# Tuning a nanobody against EngB

The target was the GTP-binding protein EngB from Similichlamydia.

Target sequence: MYNLSSLFGEIRKVCDTLSPLEDERLTRHLKKPKIVLLGRSNVGKSTLLNRLCGQQLVRSSKTPGSSQAFSVFTLGHSTLLIDTPGYGFTKAPLKQKEKWTRAWNRYLDTDDPTRIFLLLIDSKVGPKEQDLASLHWLQAKQIPFLLALTKCDRSTQRERKQWDTIWLSLDIPKASILPCSIKDASSWKRLRQAIGQTLSEVLHATH

Starting nanobody, numbered sequentially along the chain: DVQLQASGGGSVQAGGSLRLSCVASQNVLDLNMMGWYRQVPGSQRERVALIEDGDEYYAGSVEGRFTISRDNAKNSIYLQMNNLKPEDSAVYYCRAYLFAGYWGQGTQVTVSS

Modelled complex:
Amino acid sequence: MYNLSSLFGEIRKVCDTLSPLEDERLTRHLKKPKIVLLGRSNVGKSTLLNRLCGQQLVRSSKTPGSSQAFSVFTLGHSTLLIDTPGYGFTKAPLKQKEKWTRAWNRYLDTDDPTRIFLLLIDSKVGPKEQDLASLHWLQAKQIPFLLALTKCDRSTQRERKQWDTIWLSLDIPKASILPCSIKDASSWKRLRQAIGQTLSEVLHATH
Amino acid sequence: DVQLQASGGGSVQAGGSLRLSCVASQNVLDLNMMGWYRQVPGSQRERVALIEDGDEYYAGSVEGRFTISRDNAKNSIYLQMNNLKPEDSAVYYCRAYLFAGYWGQGTQVTVSS
């Protein structure tokens, strides 16, 4: 098993950037495995990170111009955490949104075999158009990903099961779908283990 | 990573049968989900059959005629296709999912009327 204590250690911010694969501040980190967070605004990223790592992350809202950029952190000794702006309706200026879209598309088009994606989906709301577009793209590019179903403490099992047909239609294995609840400590342990396993396979899948 | 080799395609008259095989480079027991897809030129690939933890799923157009199975000793999955129809003609691909989806090379199935 991947060493989870070294994976989910201290989080330290490195930079905000539109060019995470080319930014000089990240040169020493380029070969590190990367966890890329995706999801709609308010999907529960802050809670997830607090539960995974025991730390709160002060994100881009207080850094000028950083609300529409990649936020890059070191996670423990050997891993990068890359946070993306929540997608959905936003008040960011149009020019800033356009710069983000170009940067995102460039990042998606560039091969990086060391990254995995963690897509957060509110378990009661379910997947929306942008979530589905992300899933189709990840599958088309054969990029490893996991689904974290967030806020399961606020949804019933019946509400969550209504999405099972969608996951099956997208060929998403049950093992890749991780329900997360602030009322269930073992749910966060399972998510950490799935992330560690996925990263271990990415690191060892060079041949 | 996972390498998949599909075989068993060929030509058959309508009403006939074929069995497709897909051999995986990894132990089949380590794969979370496996399936068969098909593609007619100019169209997107469509899912035909899927197996996950013993559960089998089929496209409506093939249900009752096709059967997916696996043989752990031979590190293989199969698609038994019975009562074949001209509309089943396609290139058939196997797919396996570990932490991402992997595709095998296709095998051609041609069903003549």

All structures and binding effects described here were computed, not measured.

## 1. E52I and R95H

With E52I and R95H, predicted binding moved downward. Neither the starting nanobody nor this candidate could be placed reliably on the target, so contacts could not explain the drop. The starting design remained the current lead.

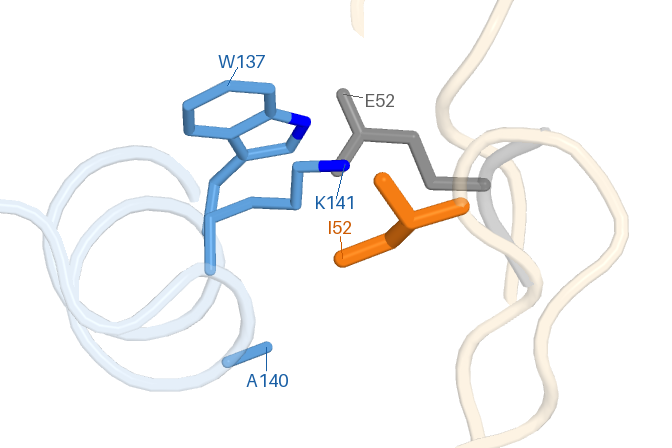
E52I near target W137, A140 and K141, with the old binder laid onto the new pose (old side chain gray, new orange, target residues blue). The close-ups each come from a single predicted structure, whose polar contacts are dashed; a bond that most other predictions lack is treated as absent in the text.

## 2. L98R

The L98R variant's predicted affinity increased. The nanobody now had a defined pose, in which this CDR3 arginine lay against target E201 and formed a salt bridge with it. The charge pairing plausibly helped position the loop, and the candidate became the current lead.

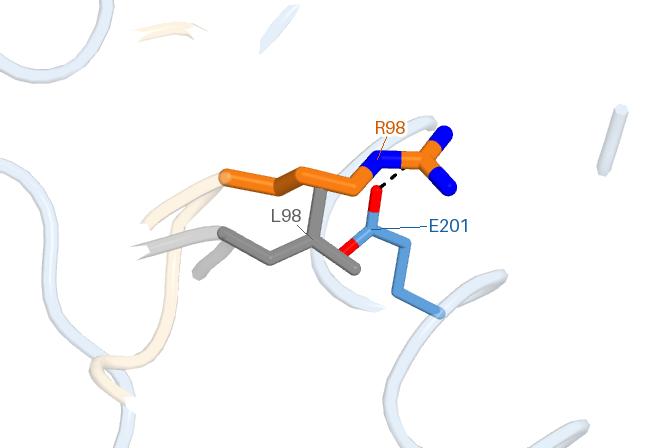
L98R beside target E201.

## 3. Y97G and G101Y

Y97G and G101Y, both in CDR3, were predicted to strongly disfavor binding. Binder Y97 had rested on target P173 and binder G101 had grazed target Q142, but the candidate had no dependable pose. Removing a ring or replacing a flexible glycine could each have unsettled the loop.

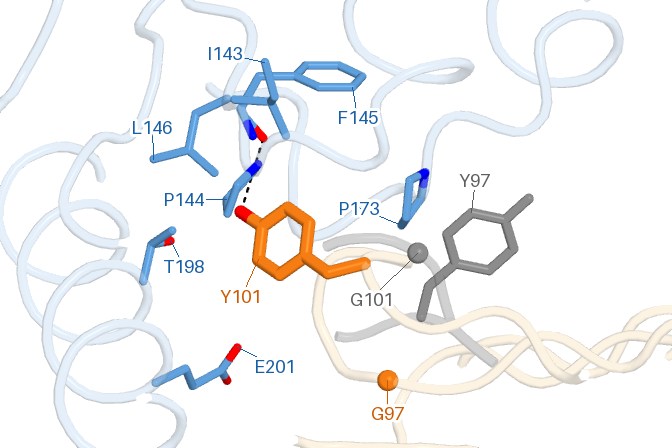
Y97G and G101Y with target residues including P144, P173 and E201.

## 4. N32F and A100D

Relative to the current lead, N32F with A100D was predicted to bind far worse. Binder N32 had touched target A175, and binder A100 target P144; afterward, no clear pose emerged. A charge beside the nonpolar proline may have been costly, though the two effects could not be separated.

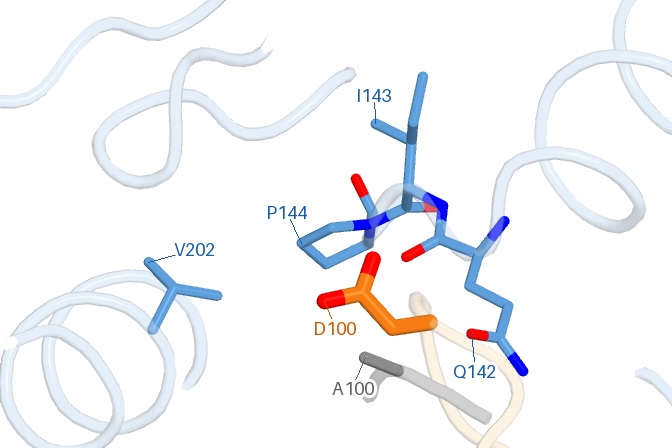
A100D near target Q142, P144 and V202, with the variant laid onto the earlier design's pose.

## 5. F99Q

Carrying F99Q, the binder was expected to bind much like the current lead, which stayed unchanged. The phenylalanine had contacted target L146, A175, Q197 and T198. Glutamine gave up L146 and A175 but reached target E201, which also gained hydrogen bonds from the binder backbone at 99 and 100. Polar gains may have offset lost hydrophobic packing.

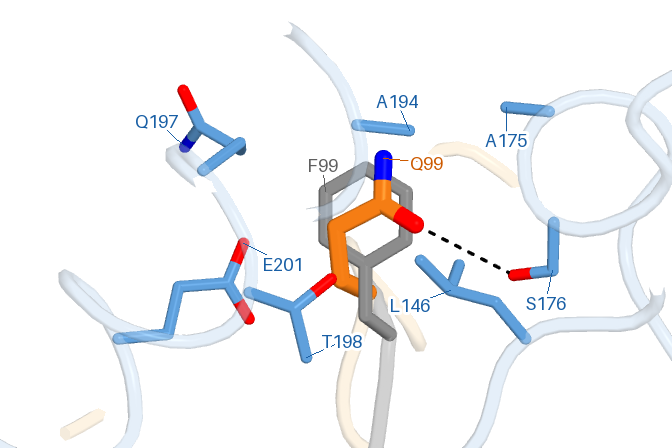
F99Q among target L146, A175, Q197, T198 and E201.

## 6. A100G

With A100G in place, binding was expected to fall far below that of the current lead. The alanine had sat against target P144, whereas the glycine variant could not be positioned with confidence. Losing that methyl group probably removed useful packing, loosened CDR3, or both.

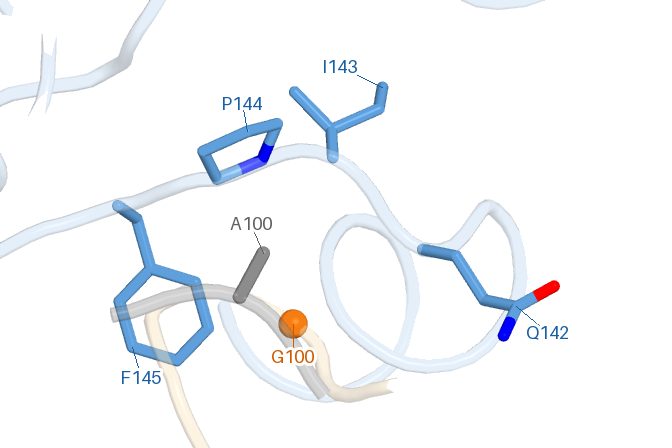
A100G beside target Q142, I143, P144 and F145.

## 7. A100L

For A100L, the direction of predicted binding was upward. Leucine kept alanine's contact with target P144 and extended to target E201 and V202, suggesting that it filled a largely nonpolar space more completely. It joined L98R in the current lead.

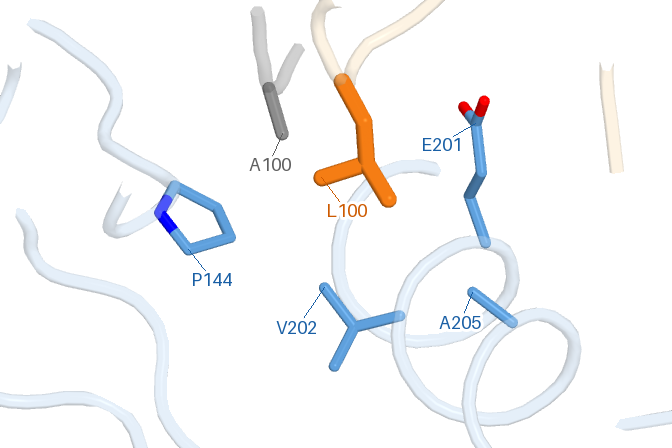
A100L with target P144, E201, V202 and A205.

## 8. N32F and M33Q

The computed affinity of the N32F and M33Q variant increased, and both substitutions were kept. These CDR1 positions actually lost contacts: 32 left target A175, while 33 gave up target D171 and I172 but retained P173.

Elsewhere, binder E52 settled against target P173, binder D53 formed a salt bridge with target K174, and the backbone of binder R98 bonded to target S176. Target E201 lost its packing with binder R98 and its hydrogen bond to the backbone of binder F99. The benefit may have come from this wider rearrangement.

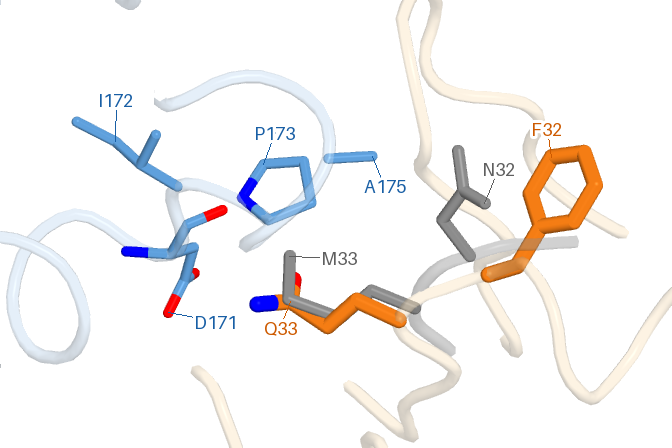
N32F and M33Q near target D171, I172, P173 and A175.

## 9. Y57E and Y97R

Within the binding loops, Y57E and Y97R heavily disfavored modelled binding. Binder position 57 still touched target L168, and 97 still touched target P173. Binder R97 and R95 even gained salt bridges to target D171, with R97 also bonding to its backbone, while binder Y102 lost a hydrogen bond to target E201. These contacts did not readily explain so large a decline.

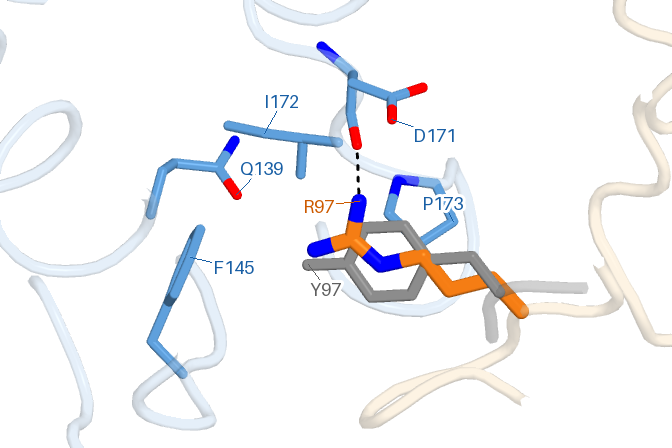
Y97R with target residues including D171, I172 and P173.

## 10. Y57L and L100P

Compared with the current lead, Y57L with L100P was predicted to bind much worse. Binder Y57 had leaned on target L168, and binder L100 had combined its packing with a backbone hydrogen bond to target E201. The candidate had no reliable placement. Proline cannot donate that bond, a plausible cause, although Y57L may have contributed.

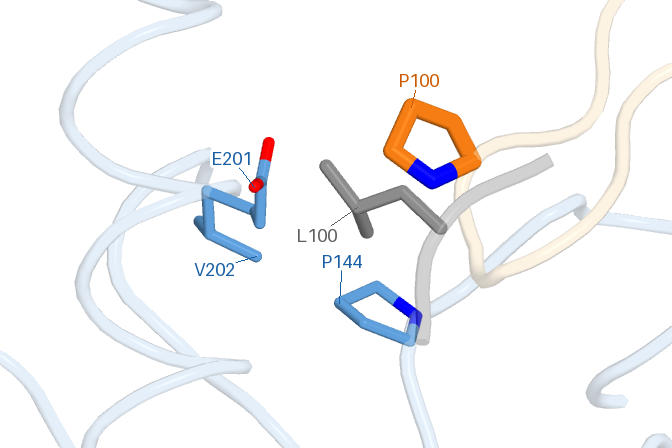
L100P beside target P144, E201 and V202.

## 11. E52V and R95N

Carrying E52V and R95N, the nanobody bound worse than the current lead in the predictions. Valine still touched target K174 but lost glutamate's hydrogen bond to that residue's backbone and its contact with target P173. Position 95 lost a faint contact with target D171. Binder Q33 and D53 made new contacts with K174, but binder D55 lost its salt bridge there, so the compensation was apparently incomplete.

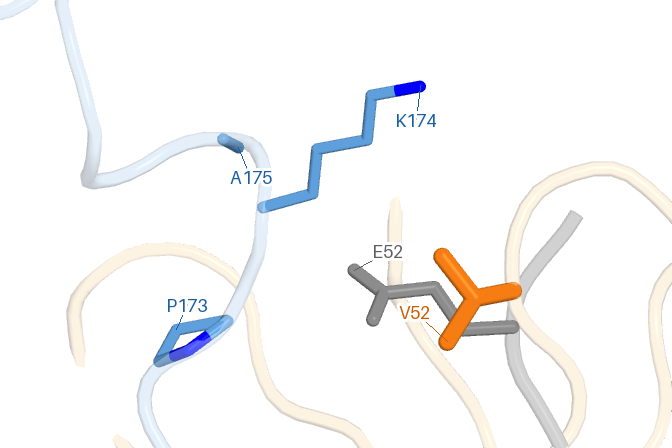
E52V near target P173, K174 and A175.

## 12. R98K and F99Y

With R98K and F99Y, binding was expected to stay about level, and the current lead was retained. Lysine preserved the backbone hydrogen bond to target S176 and added contact with target A175. Tyrosine covered the same target patch as phenylalanine, apart from E201. Both substitutions were chemically conservative, which fitted the outcome.

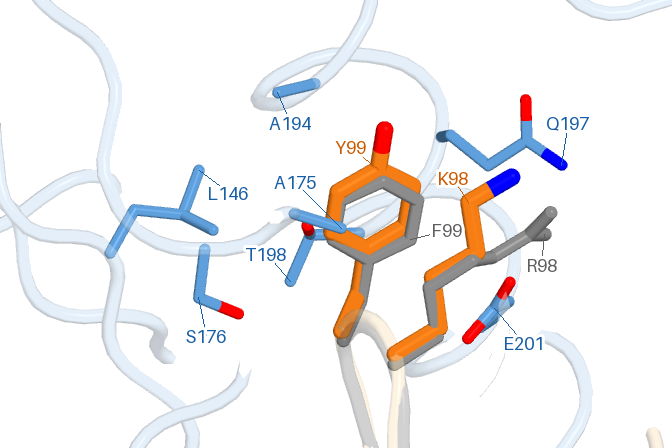
R98K and F99Y among target L146, A175, S176, Q197 and E201.

## 13. R98T

R98T sent predicted binding sharply downward. The backbone hydrogen bond to target S176 gave way to a threonine hydrogen bond with target E201, while binder F32 reached target A175 and binder R47 reached target L168. The added contacts did not explain the fall; losing a long, positive side chain near acidic E201 may have mattered more.

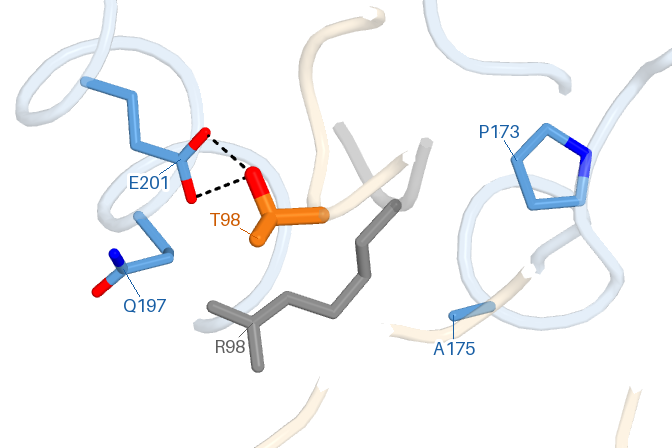
R98T with target P173, A175, Q197 and E201.

## 14. L100F

The L100F variant's modelled affinity decreased greatly. The ring still met target P144 and V202 and reached A205, but lost leucine's packing and backbone hydrogen bond with target E201. The bond from binder Y102 to E201 also disappeared, as did the salt bridge from binder D53 to target K174. Phenylalanine was probably too bulky to fit without shifting the interface.

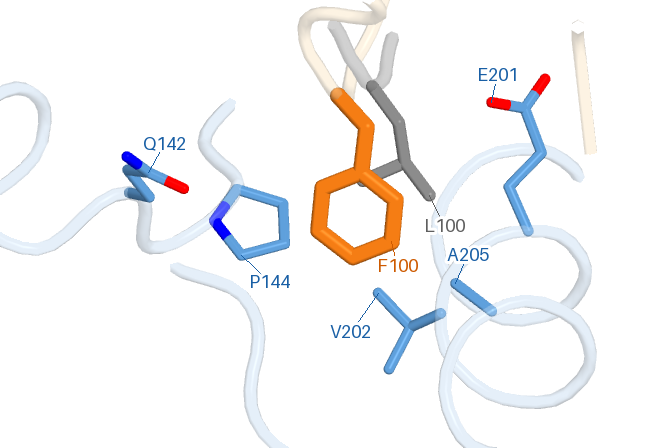
L100F among target P144, E201, V202 and A205.

## 15. M34L and F99Y

M34L and F99Y together favored predicted binding and entered the current lead. Position 34 had no lasting target contact before or after. Tyrosine kept the packing on target L146, A175, A194, Q197 and T198, but not E201. Binder R47 gained contact with target D171, and binder D55 lost its salt bridge to target K174. Leucine may have helped through internal packing, but neither substitution was tested alone.

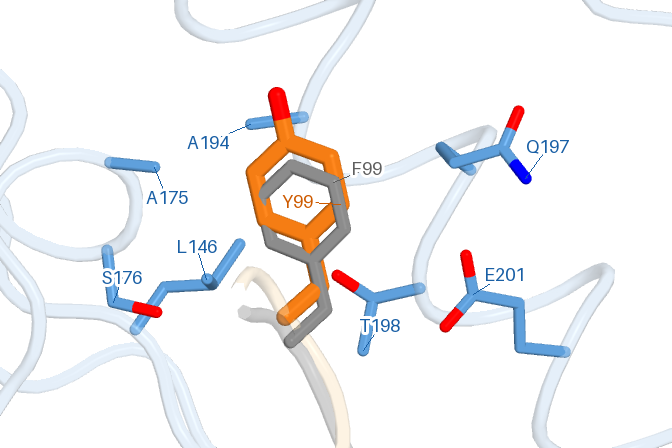
F99Y with target residues including L146, A194, Q197 and T198.

## 16. G101E

Relative to the current lead, G101E was predicted to bind about the same, and it was not adopted. Neither glycine nor glutamate consistently touched the target, which probably left room for the added charge.

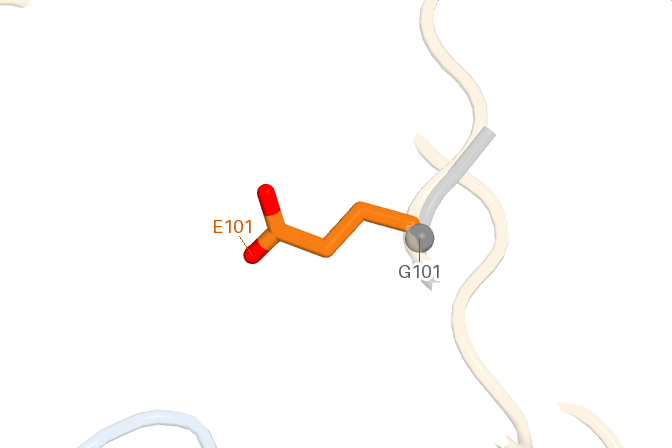
G101E, with no target residue close enough to be drawn.

## 17. G54D and Y97K

Carrying G54D and Y97K, the binder was expected to bind worse than the current lead. Position 54 stayed off the target, and the lysine rested on target P173 as tyrosine had. Binder D55 regained its salt bridge to target K174 and binder L100 its backbone bond to target E201, while binder D1 left target H204. The contacts offered no clear reason for the decline.

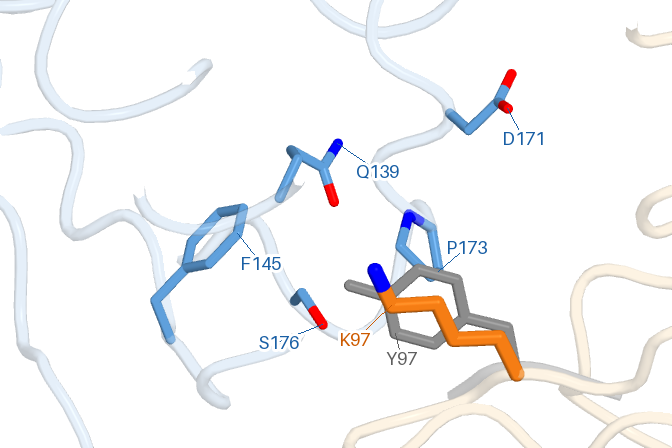
Y97K near target Q139, F145, D171, P173 and S176.

## 18. L31F and Y97K

Once L31F and Y97K were combined, binding was expected to increase, and both were kept. Lysine retained the contact with target P173 and added a hydrogen bond to the backbone of target D171. Position 31 lost its glancing contact with target A175, but neighboring binder F32 settled onto target P173 and A175.

Binder R98 exchanged its bond to target S176 for packing on target E201, while binder D1 and R47 lost packing on target H204 and D171, respectively. Y97K had now appeared in both a loss and a gain, suggesting that its partner mattered.

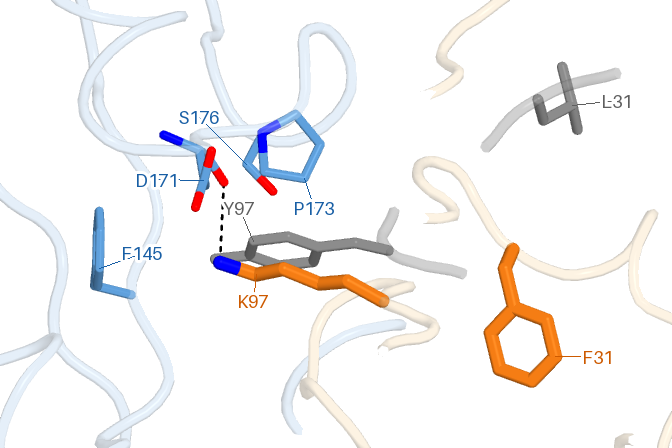
L31F and Y97K with target F145, D171, P173 and S176.

## What EngB wants from a binder

Candidate 18 was the best design overall, with a confidently modelled interface and far better predicted binding than the start. It carried L31F, N32F, M33Q, M34L, Y97K, L98R, F99Y and A100L.

Final sequence: DVQLQASGGGSVQAGGSLRLSCVASQNVLDFFQLGWYRQVPGSQRERVALIEDGDEYYAGSVEGRFTISRDNAKNSIYLQMNNLKPEDSAVYYCRAKRYLGYWGQGTQVTVSS

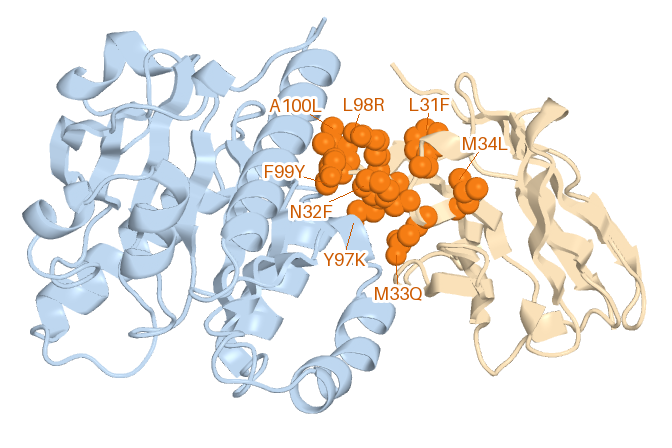
The final complex, with the target pale blue, the binder pale orange and side chains that differ from the start as orange spheres.

The clearest preferences lay in CDR3. The predictions favored a long, positive side chain at binder position 98, facing target E201, and a medium-sized hydrophobic one, leucine, at 100 against target P144 and V202. Position 99 was more tolerant: tyrosine lay across target L146, A194, Q197 and T198, but glutamine had earlier matched phenylalanine. Target E201 also accepted hydrogen bonds from binder Y102 and the backbone at 99 and 100.

Around the target loop from D171 to P173, the favored design mixed packing with polar contacts, although no substitution there was isolated. Binder F32, Q33 and K97 surrounded P173, acidic binder E52 and D53 engaged target K174, and binder Y57 covered target L168. From the framework, Y37 and R47 held target D171, and W103 bonded to target Q142.

The predictions argued against glycine or phenylalanine at 100 and threonine at 98. Paired substitutions gave less certain warnings against aspartate or proline at 100, glycine or arginine at 97, and replacing binder E52, Y57 or R95. Overall, they favored a well-fitted CDR3 around target E201, and extra salt bridges elsewhere were no guarantee of improvement.